# A nanobody against an Actinomycetes Sce7726 family protein

Target sequence: MRDSDIRLALTARLATKYESQPDTQIRHELGLCAGRTRVDVAVINGHISGFEIKSDQDKLTRLEVQAELYSRVLDRASLVTTDRYLDQAAEMVPPWWGVWLALPGKRVVRLRNVRRGSRNPSPNPFSVAQLLWRDEAMALLRERGNHRGLSKAPRWFVWERLAETLELGELQAEVRRVLRTREDWPTRP

Starting nanobody, numbered sequentially along the chain: QVQLVESGGGSAQPGGSLRLSCAVSGSGSKVGIMGWFRQAPGKQRELVARIEVEDGEINYADSVKGRFTISRDNGWNTVYLQSNSLKPEDSAVYYCNVFAKRPKSLVHRFYWGQGTQVTVSS

Folding the sequences together gives this model.
Amino acid sequence: MRDSDIRLALTARLATKYESQPDTQIRHELGLCAGRTRVDVAVINGHISGFEIKSDQDKLTRLEVQAELYSRVLDRASLVTTDRYLDQAAEMVPPWWGVWLALPGKRVVRLRNVRRGSRNPSPNPFSVAQLLWRDEAMALLRERGNHRGLSKAPRWFVWERLAETLELGELQAEVRRVLRTREDWPTRP
Amino acid sequence: QVQLVESGGGSAQPGGSLRLSCAVSGSGSKVGIMGWFRQAPGKQRELVARIEVEDGEINYADSVKGRFTISRDNGWNTVYLQSNSLKPEDSAVYYCNVFAKRPKSLVHRFYWGQGTQVTVSS
């Protein structure tokens, strides 16, 4: 069972799950932590949810590092894997992560939820801010009058200021709003 | 640009029929669902029928089962709703939707048409 087969099944399942939430976007290969990693499938709506796929062709050598980085940012996270890796990989991610099992199907892979996830207990505000482009983060600071001294600063300082300026819940809500309004840029003239 | 254009709406008598069509253009891959929703004045938009793109599974709202039939062309560029045995309570604006991405995009999202009015006289 290949990554692309699992990705297709997951994306289709999420479309059905969120059909009543029409502002939902599924972003593939969302960069996290200033590009240190990319989550395979991210759902952006009233939460930022991430899904890490470990297919039969994958190795688990990076999984614990990926889980640590994802856990700094995401509101919810899930592992999606096969029976080959299920027991091993489920032990390598935090207990609040969901776990989905990918199974053979007639035309498409079937997905079974084998462990319900819960909300991330400890997001890192700086890492959450890193989801924003520099200009997006600066816009939020300007709205609050807290952008002084940053016009030429590298994005690290802008993210740091934003994380200091907003309470975590407010930061998360603003990040979700910005991401939902950020269209894919390759299709704009 | 992804565009969805509904057609085939109009007026009907109780017991009559209408065939709605939705042409989809400008999309890349479609994943998950294509379907029809409707919204009557003062009510929330509700599912009427959907087809799952990957396996062809069809689901209908209970209120239309046995009267409405959803179908599509082979290329998934047009979805149809054959609406038979129409009732006054079927009067609504009918919207098609698709879960799709634009070419060269990494983002799947829902796209909606502008809607087509169906009016069944009481």

All structures and changes in binding described here were predicted, not measured.

## CDR3 and the target strand at Ile26

Step 1 put leucine in place of the binder's Phe99, asparagine in place of Arg102 and glycine in place of His108. Phe99 had packed against target Ala15 and Ile26, and Arg102 had formed a salt bridge with Asp184. His108 had touched Thr11 and hydrogen-bonded to His28 and, backbone to backbone, to Ile26. The variant was predicted to bind far worse than the starting design, which remained the template. No reliable pose emerged, perhaps because three contacting side chains shrank at once.

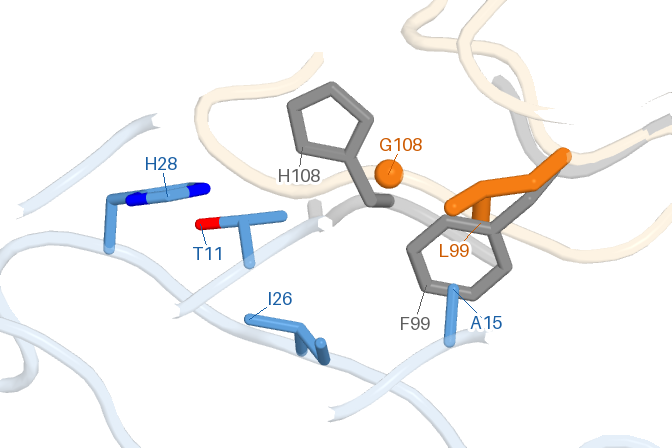
Gly108 and Leu99 laid onto the template's pose near target Thr11, Ala15, Ile26 and His28, with old side chains gray, new ones orange and target residues blue. These views use one predicted model apiece and draw its polar contacts as dashes; the description keeps to bonds found in a majority of the models.

Step 2 combined Gly108 with lysine in place of Ile33, a CDR1 residue that only grazed target Ala15, Thr16 and Glu19. The pair was computed to be strongly unfavorable. The complex was too uncertain to show which substitution was responsible.

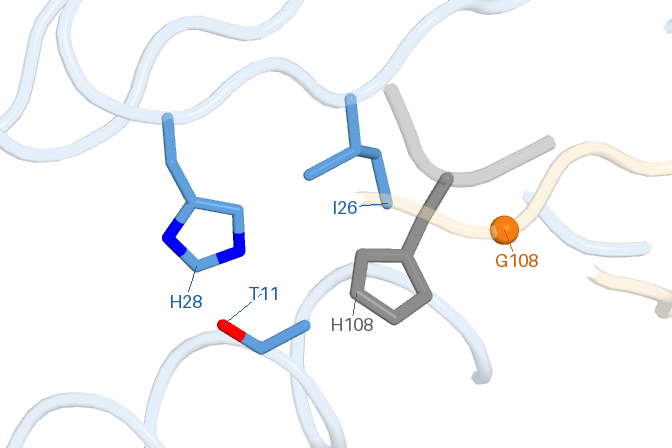
Glycine in place of His108, with target Thr11, Ile26 and His28.

In step 3, Gly108 came with isoleucine in place of Glu54, which had rested on the target's Leu8 and Val108. This was a much poorer predicted binder, again without a dependable pose. Isoleucine would ordinarily suit such nonpolar neighbors, so suspicion fell on the recurring glycine.

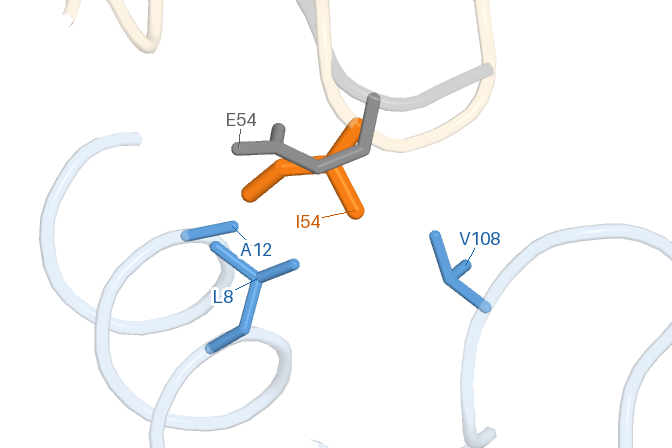
Isoleucine in place of Glu54, laid onto the template's pose near target Leu8, Ala12 and Val108.

Step 4 used only Asn102 and Gly108, replacing the side chains bonded to target Asp184 and His28. It was expected to be a far weaker binder and could not be placed confidently. Even with Phe99 intact, this template apparently could not spare both.

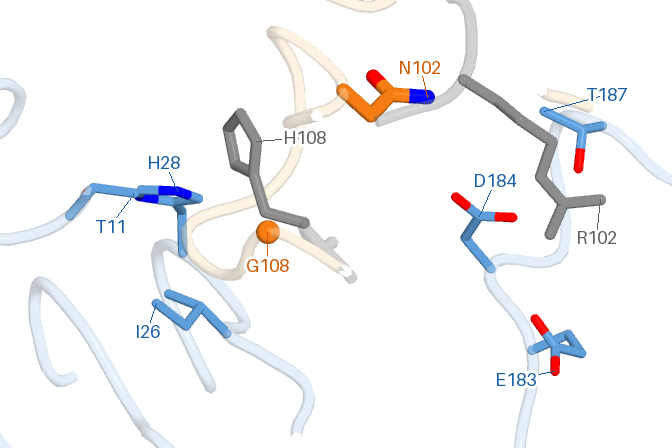
Gly108 and Asn102 laid onto the template's pose near target Ile26, His28 and Asp184.

Step 5 put lysine in place of Arg102 and threonine in place of His108, the same two contacting residues, plus asparagine in place of Lys104, which had no lasting contact. Binding was predicted to be much worse, with no settled pose. Keeping a positive charge at 102 and a polar group at 108 was evidently not enough.

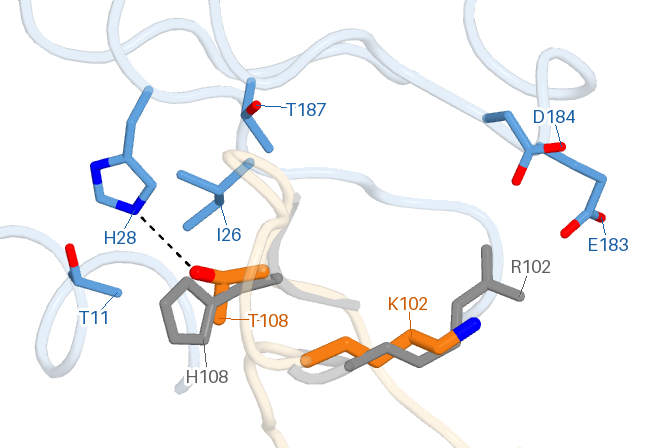
Thr108 and Lys102, with target Thr11, His28 and Asp184.

## Around target Asp184

Step 6 introduced glycine in place of Arg102 and alanine in place of Ser105, both of which had hydrogen-bonded to target Asp184. The change was computed to be highly unfavorable. Neither new residue kept a steady contact, suggesting that the starting loop relied on its polar hold on this carboxylate.

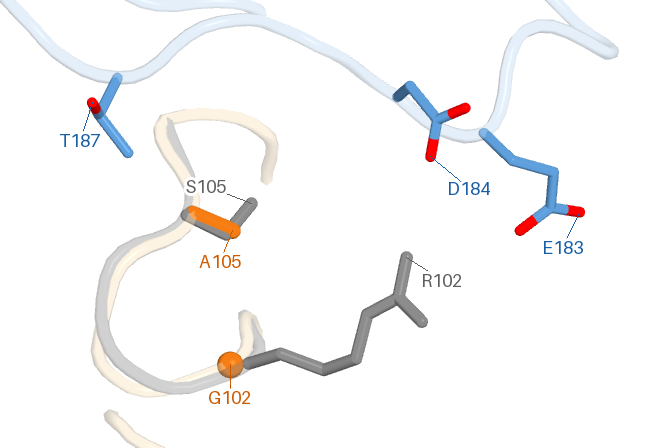
Gly102 and Ala105, with target Glu183, Asp184 and Thr187.

Step 7 brought glutamate in place of Arg102, histidine in place of Val107, methionine in place of His108 and asparagine in place of Arg109. Val107 had packed on target Gln25, Arg27 and Asp184, while Arg109 had brushed Thr24 and Gln25. The result was a far poorer predicted binder with an unresolved pose. Glutamate may have repelled Asp184, although four substitutions could not be disentangled.

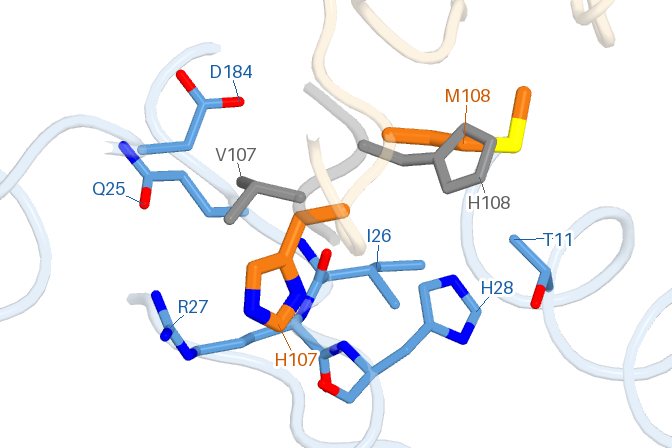
Met108 and His107 laid onto the template's pose near target Gln25, Arg27, His28 and Asp184.

## The target helix and its borders

Step 8 joined Lys33 with phenylalanine in place of Glu54 and leucine in place of Phe110. Ile33 had grazed the target helix, Glu54 had touched Leu8 and Val108, and Phe110 had lain across Ala15, Tyr18, Glu19 and Pro22. The variant was predicted to bind much worse. Phe54 added packing on Ala9 and Ala12, but Lys33 scarcely reached Glu19, Leu110 only skimmed its neighbors, and binder Trp112 left Pro22. Losing the broad ring at 110 was a plausible cause.

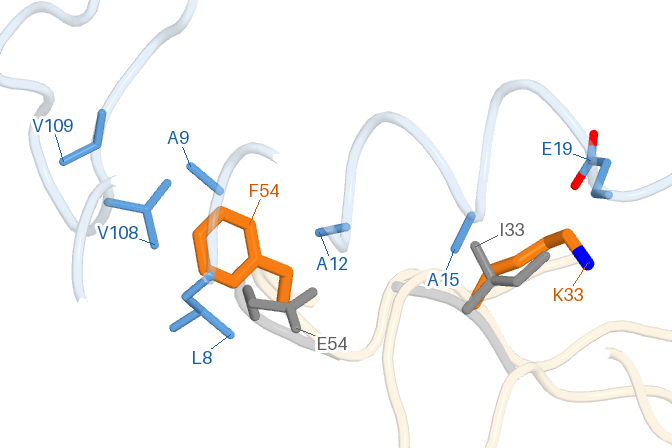
Phe54 and Lys33, with target Leu8, Ala9, Ala12, Glu19 and Val108.

Step 9 tried tyrosine in place of Phe99, the partner of target Ala15 and Ile26, and asparagine in place of the lightly engaged Arg109. A far weaker binder was expected, and no trustworthy pose was found. The added hydroxyl may have fitted poorly among nonpolar groups, though it was not tested alone.

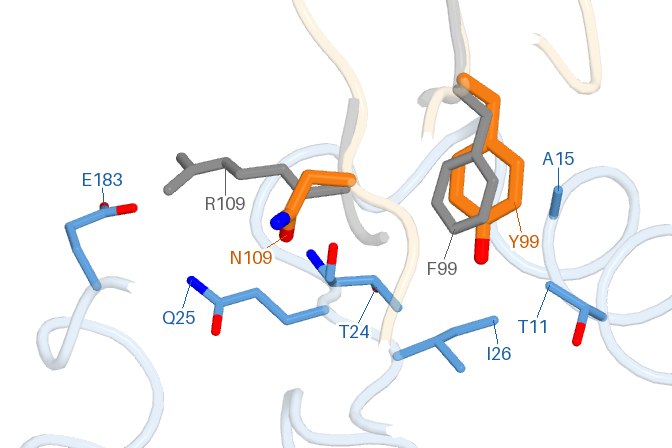
Tyr99 and Asn109 laid onto the template's pose near target Ala15, Gln25 and Ile26.

Step 10 put tryptophan in place of Arg50, glycine in place of Glu54, proline in place of Ser105 and phenylalanine in place of Leu106. The old residues had supplied, respectively, a salt bridge to target Glu19, packing on Leu8 and Val108, a hydrogen bond to Asp184 and a backbone bond to His28. The set was computed to be very unfavorable and left the pose uncertain. Tryptophan could not replace the salt bridge, and proline may have distorted the loop.

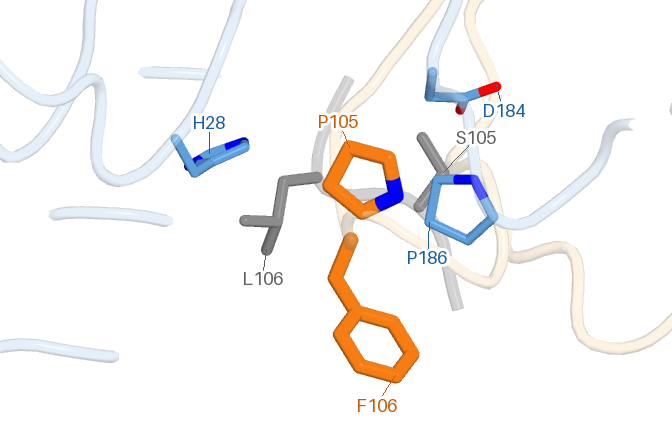
Phe106 and Pro105 laid onto the template's pose near target His28, Asp184 and Pro186.

Step 11 placed arginine at binder position 52 and tyrosine at 109, where Glu52 had lightly touched target Thr16 and Arg109 had brushed Thr24 and Gln25. The variant was predicted to bind better and became the template. Tyr109 packed on Gln25, and binder Glu54, Leu106 and Phe110 gained contacts with Ala12, Arg27 and Thr24, respectively. Arg52 had no steady partner, but removing an acid from the face approaching Glu19 may have helped.

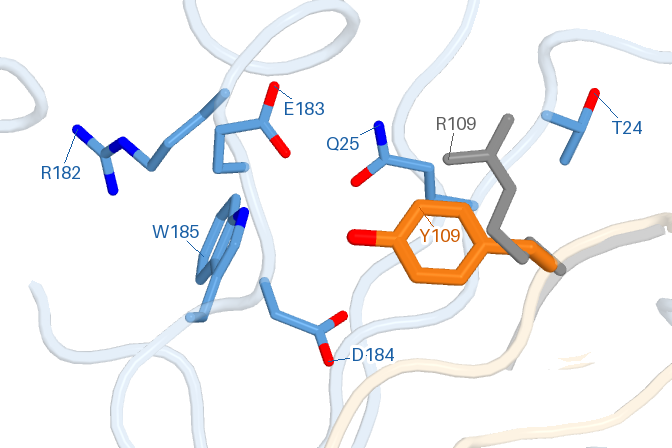
Tyrosine in place of Arg109, with target Thr24, Gln25 and Asp184.

Step 12 revisited Ile54 and Gly108, adding arginine in place of Lys104. In this template, Glu54 had packed on target Leu8, Ala12 and Val108, His108 had bonded to Ile26 and His28, and Lys104 had grazed Thr187. It was a much poorer predicted binder, with no credible pose. As in step 3, losing the histidine may have outweighed any benefit at 54.

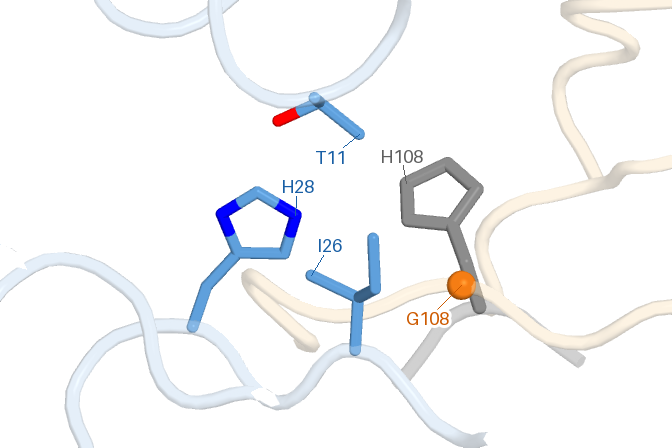
Glycine in place of His108, laid onto the template's pose near target Thr11, Ile26 and His28.

Step 13 combined Lys33 and Ile54 with phenylalanine in place of Lys101 and arginine in place of Tyr109. Ile33 had barely met target Thr16 and Glu19, Glu54 had covered Leu8, Ala12 and Val108, Lys101 had lacked a steady partner, and Tyr109 had rested on Gln25. This design was expected to be a stronger binder and became the template. Lys33 formed a salt bridge with Glu19, Ile54 gave the same patch a nonpolar partner, and Phe101 packed on His28. Together these probably outweighed binder Val31 leaving the helix and Arg109 lying near the like-charged Arg27.

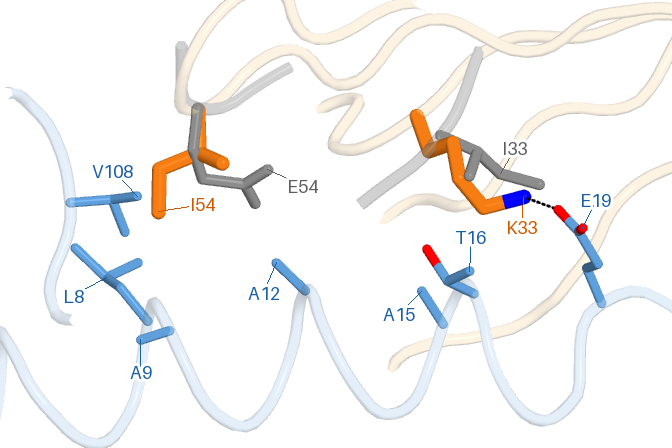
Ile54 and Lys33, with target Leu8, Ala12, Ala15, Glu19 and Val108.

## Target His28 and the neighboring surface

Step 14 put glutamate in place of Asp55, arginine in place of Phe101 and glycine in place of Leu106. Asp55 had packed on target Val108, Phe101 had packed on His28, and Leu106 had bonded to the His28 backbone. The combination was computed to be strongly unfavorable. Gly106 kept the backbone bond and Glu55 gained a hydrogen bond to target Arg107, but Arg101 found no steady partner and Ile54 lost target Val108. Lost packing and a more flexible loop were likely causes.

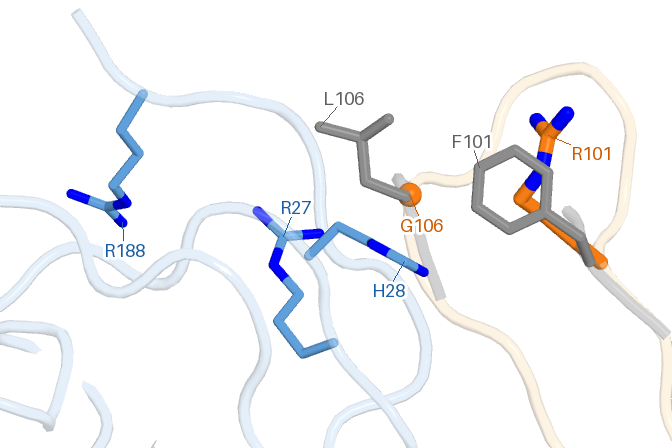
Gly106 and Arg101, with target Arg27, His28 and Arg188.

Step 15 tried tyrosine in place of both Lys33 and Phe99, and tryptophan in place of Phe110. All three had packed on target Ala15, with Lys33 also pairing with Glu19, Phe99 touching Thr11 and Ile26, and Phe110 covering Tyr18, Glu19 and Thr24. The variant was predicted to bind far worse and had no reliable pose. Three larger side chains may have crowded Ala15, and tyrosine could not form the salt bridge.

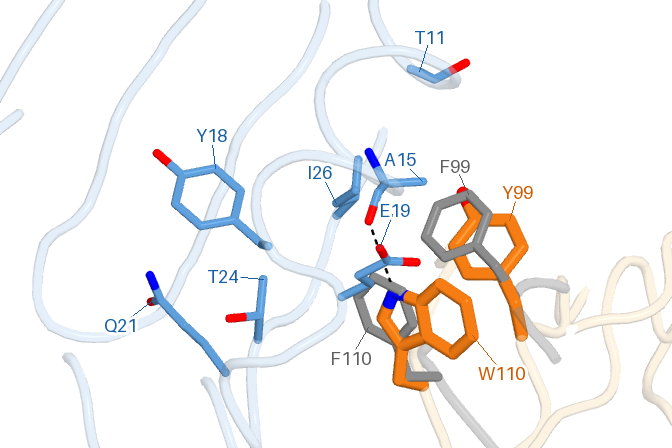
Trp110 and Tyr99, with target Ala15, Tyr18, Glu19 and Ile26.

Step 16 combined Asn102 and Gly108 with isoleucine in place of Val107. By now Arg102 had no steady contact, Val107 packed on target Arg27, and His108 still touched Thr11 and bonded to Ile26 and His28. The variant was a better predicted binder and was kept. Ile107 reached both Gln25 and Arg27, Gly108 preserved the Ile26 backbone bond, and Asn102 stayed unengaged. The contrast with step 4 suggested that context mattered: Arg102 had no salt bridge left to lose, and Phe101 now covered His28, perhaps making the binder's histidine dispensable.

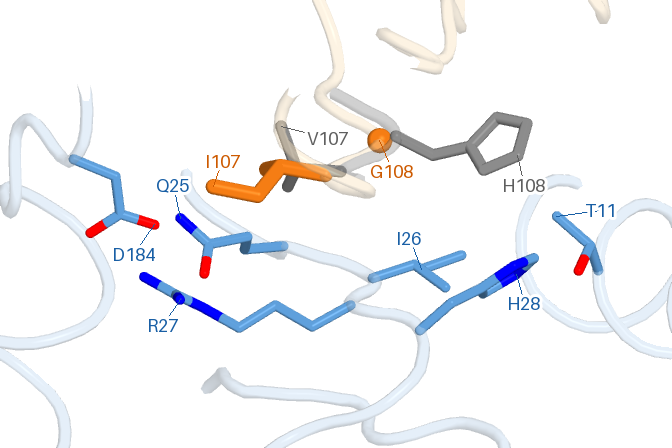
Gly108 and Ile107, with target Gln25, Ile26, Arg27 and His28.

## The whole interface

The step 16 design was the best overall and was predicted to bind far better than the start, with a confidently modelled interface. It carried Lys33, Arg52, Ile54, Phe101, Asn102, Ile107 and Gly108.

Final sequence: QVQLVESGGGSAQPGGSLRLSCAVSGSGSKVGKMGWFRQAPGKQRELVARIRVIDGEINYADSVKGRFTISRDNGWNTVYLQSNSLKPEDSAVYYCNVFAFNPKSLIGRFYWGQGTQVTVSS

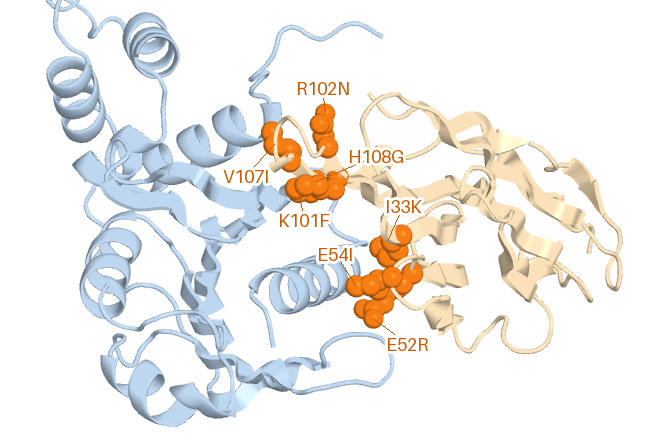
The final complex, with the target pale blue, the binder pale orange and side chains that differ from the start as orange spheres.

The predictions favored a binder that gripped both the target's helix and the adjacent strand. Along the helix, they favored positive side chains at 33 and 50 for target Glu19, isoleucine at 54 for Leu8, Ala12 and Val108, and phenylalanines at 99 and 110 around Ala15. Along the strand, they favored backbone bonds from binder 106 and 108 to His28 and Ile26, supported by Phe101 and Leu106 on His28 and Ile107 on Gln25 and Arg27.

The predictions argued against replacing Phe99 or Phe110 with smaller or larger residues, and against removing the charged partners of Glu19. Giving up His108 or the bonds to Asp184 appeared tolerable only with added support elsewhere. Every step changed several residues, so these preferences remained inferences from combinations.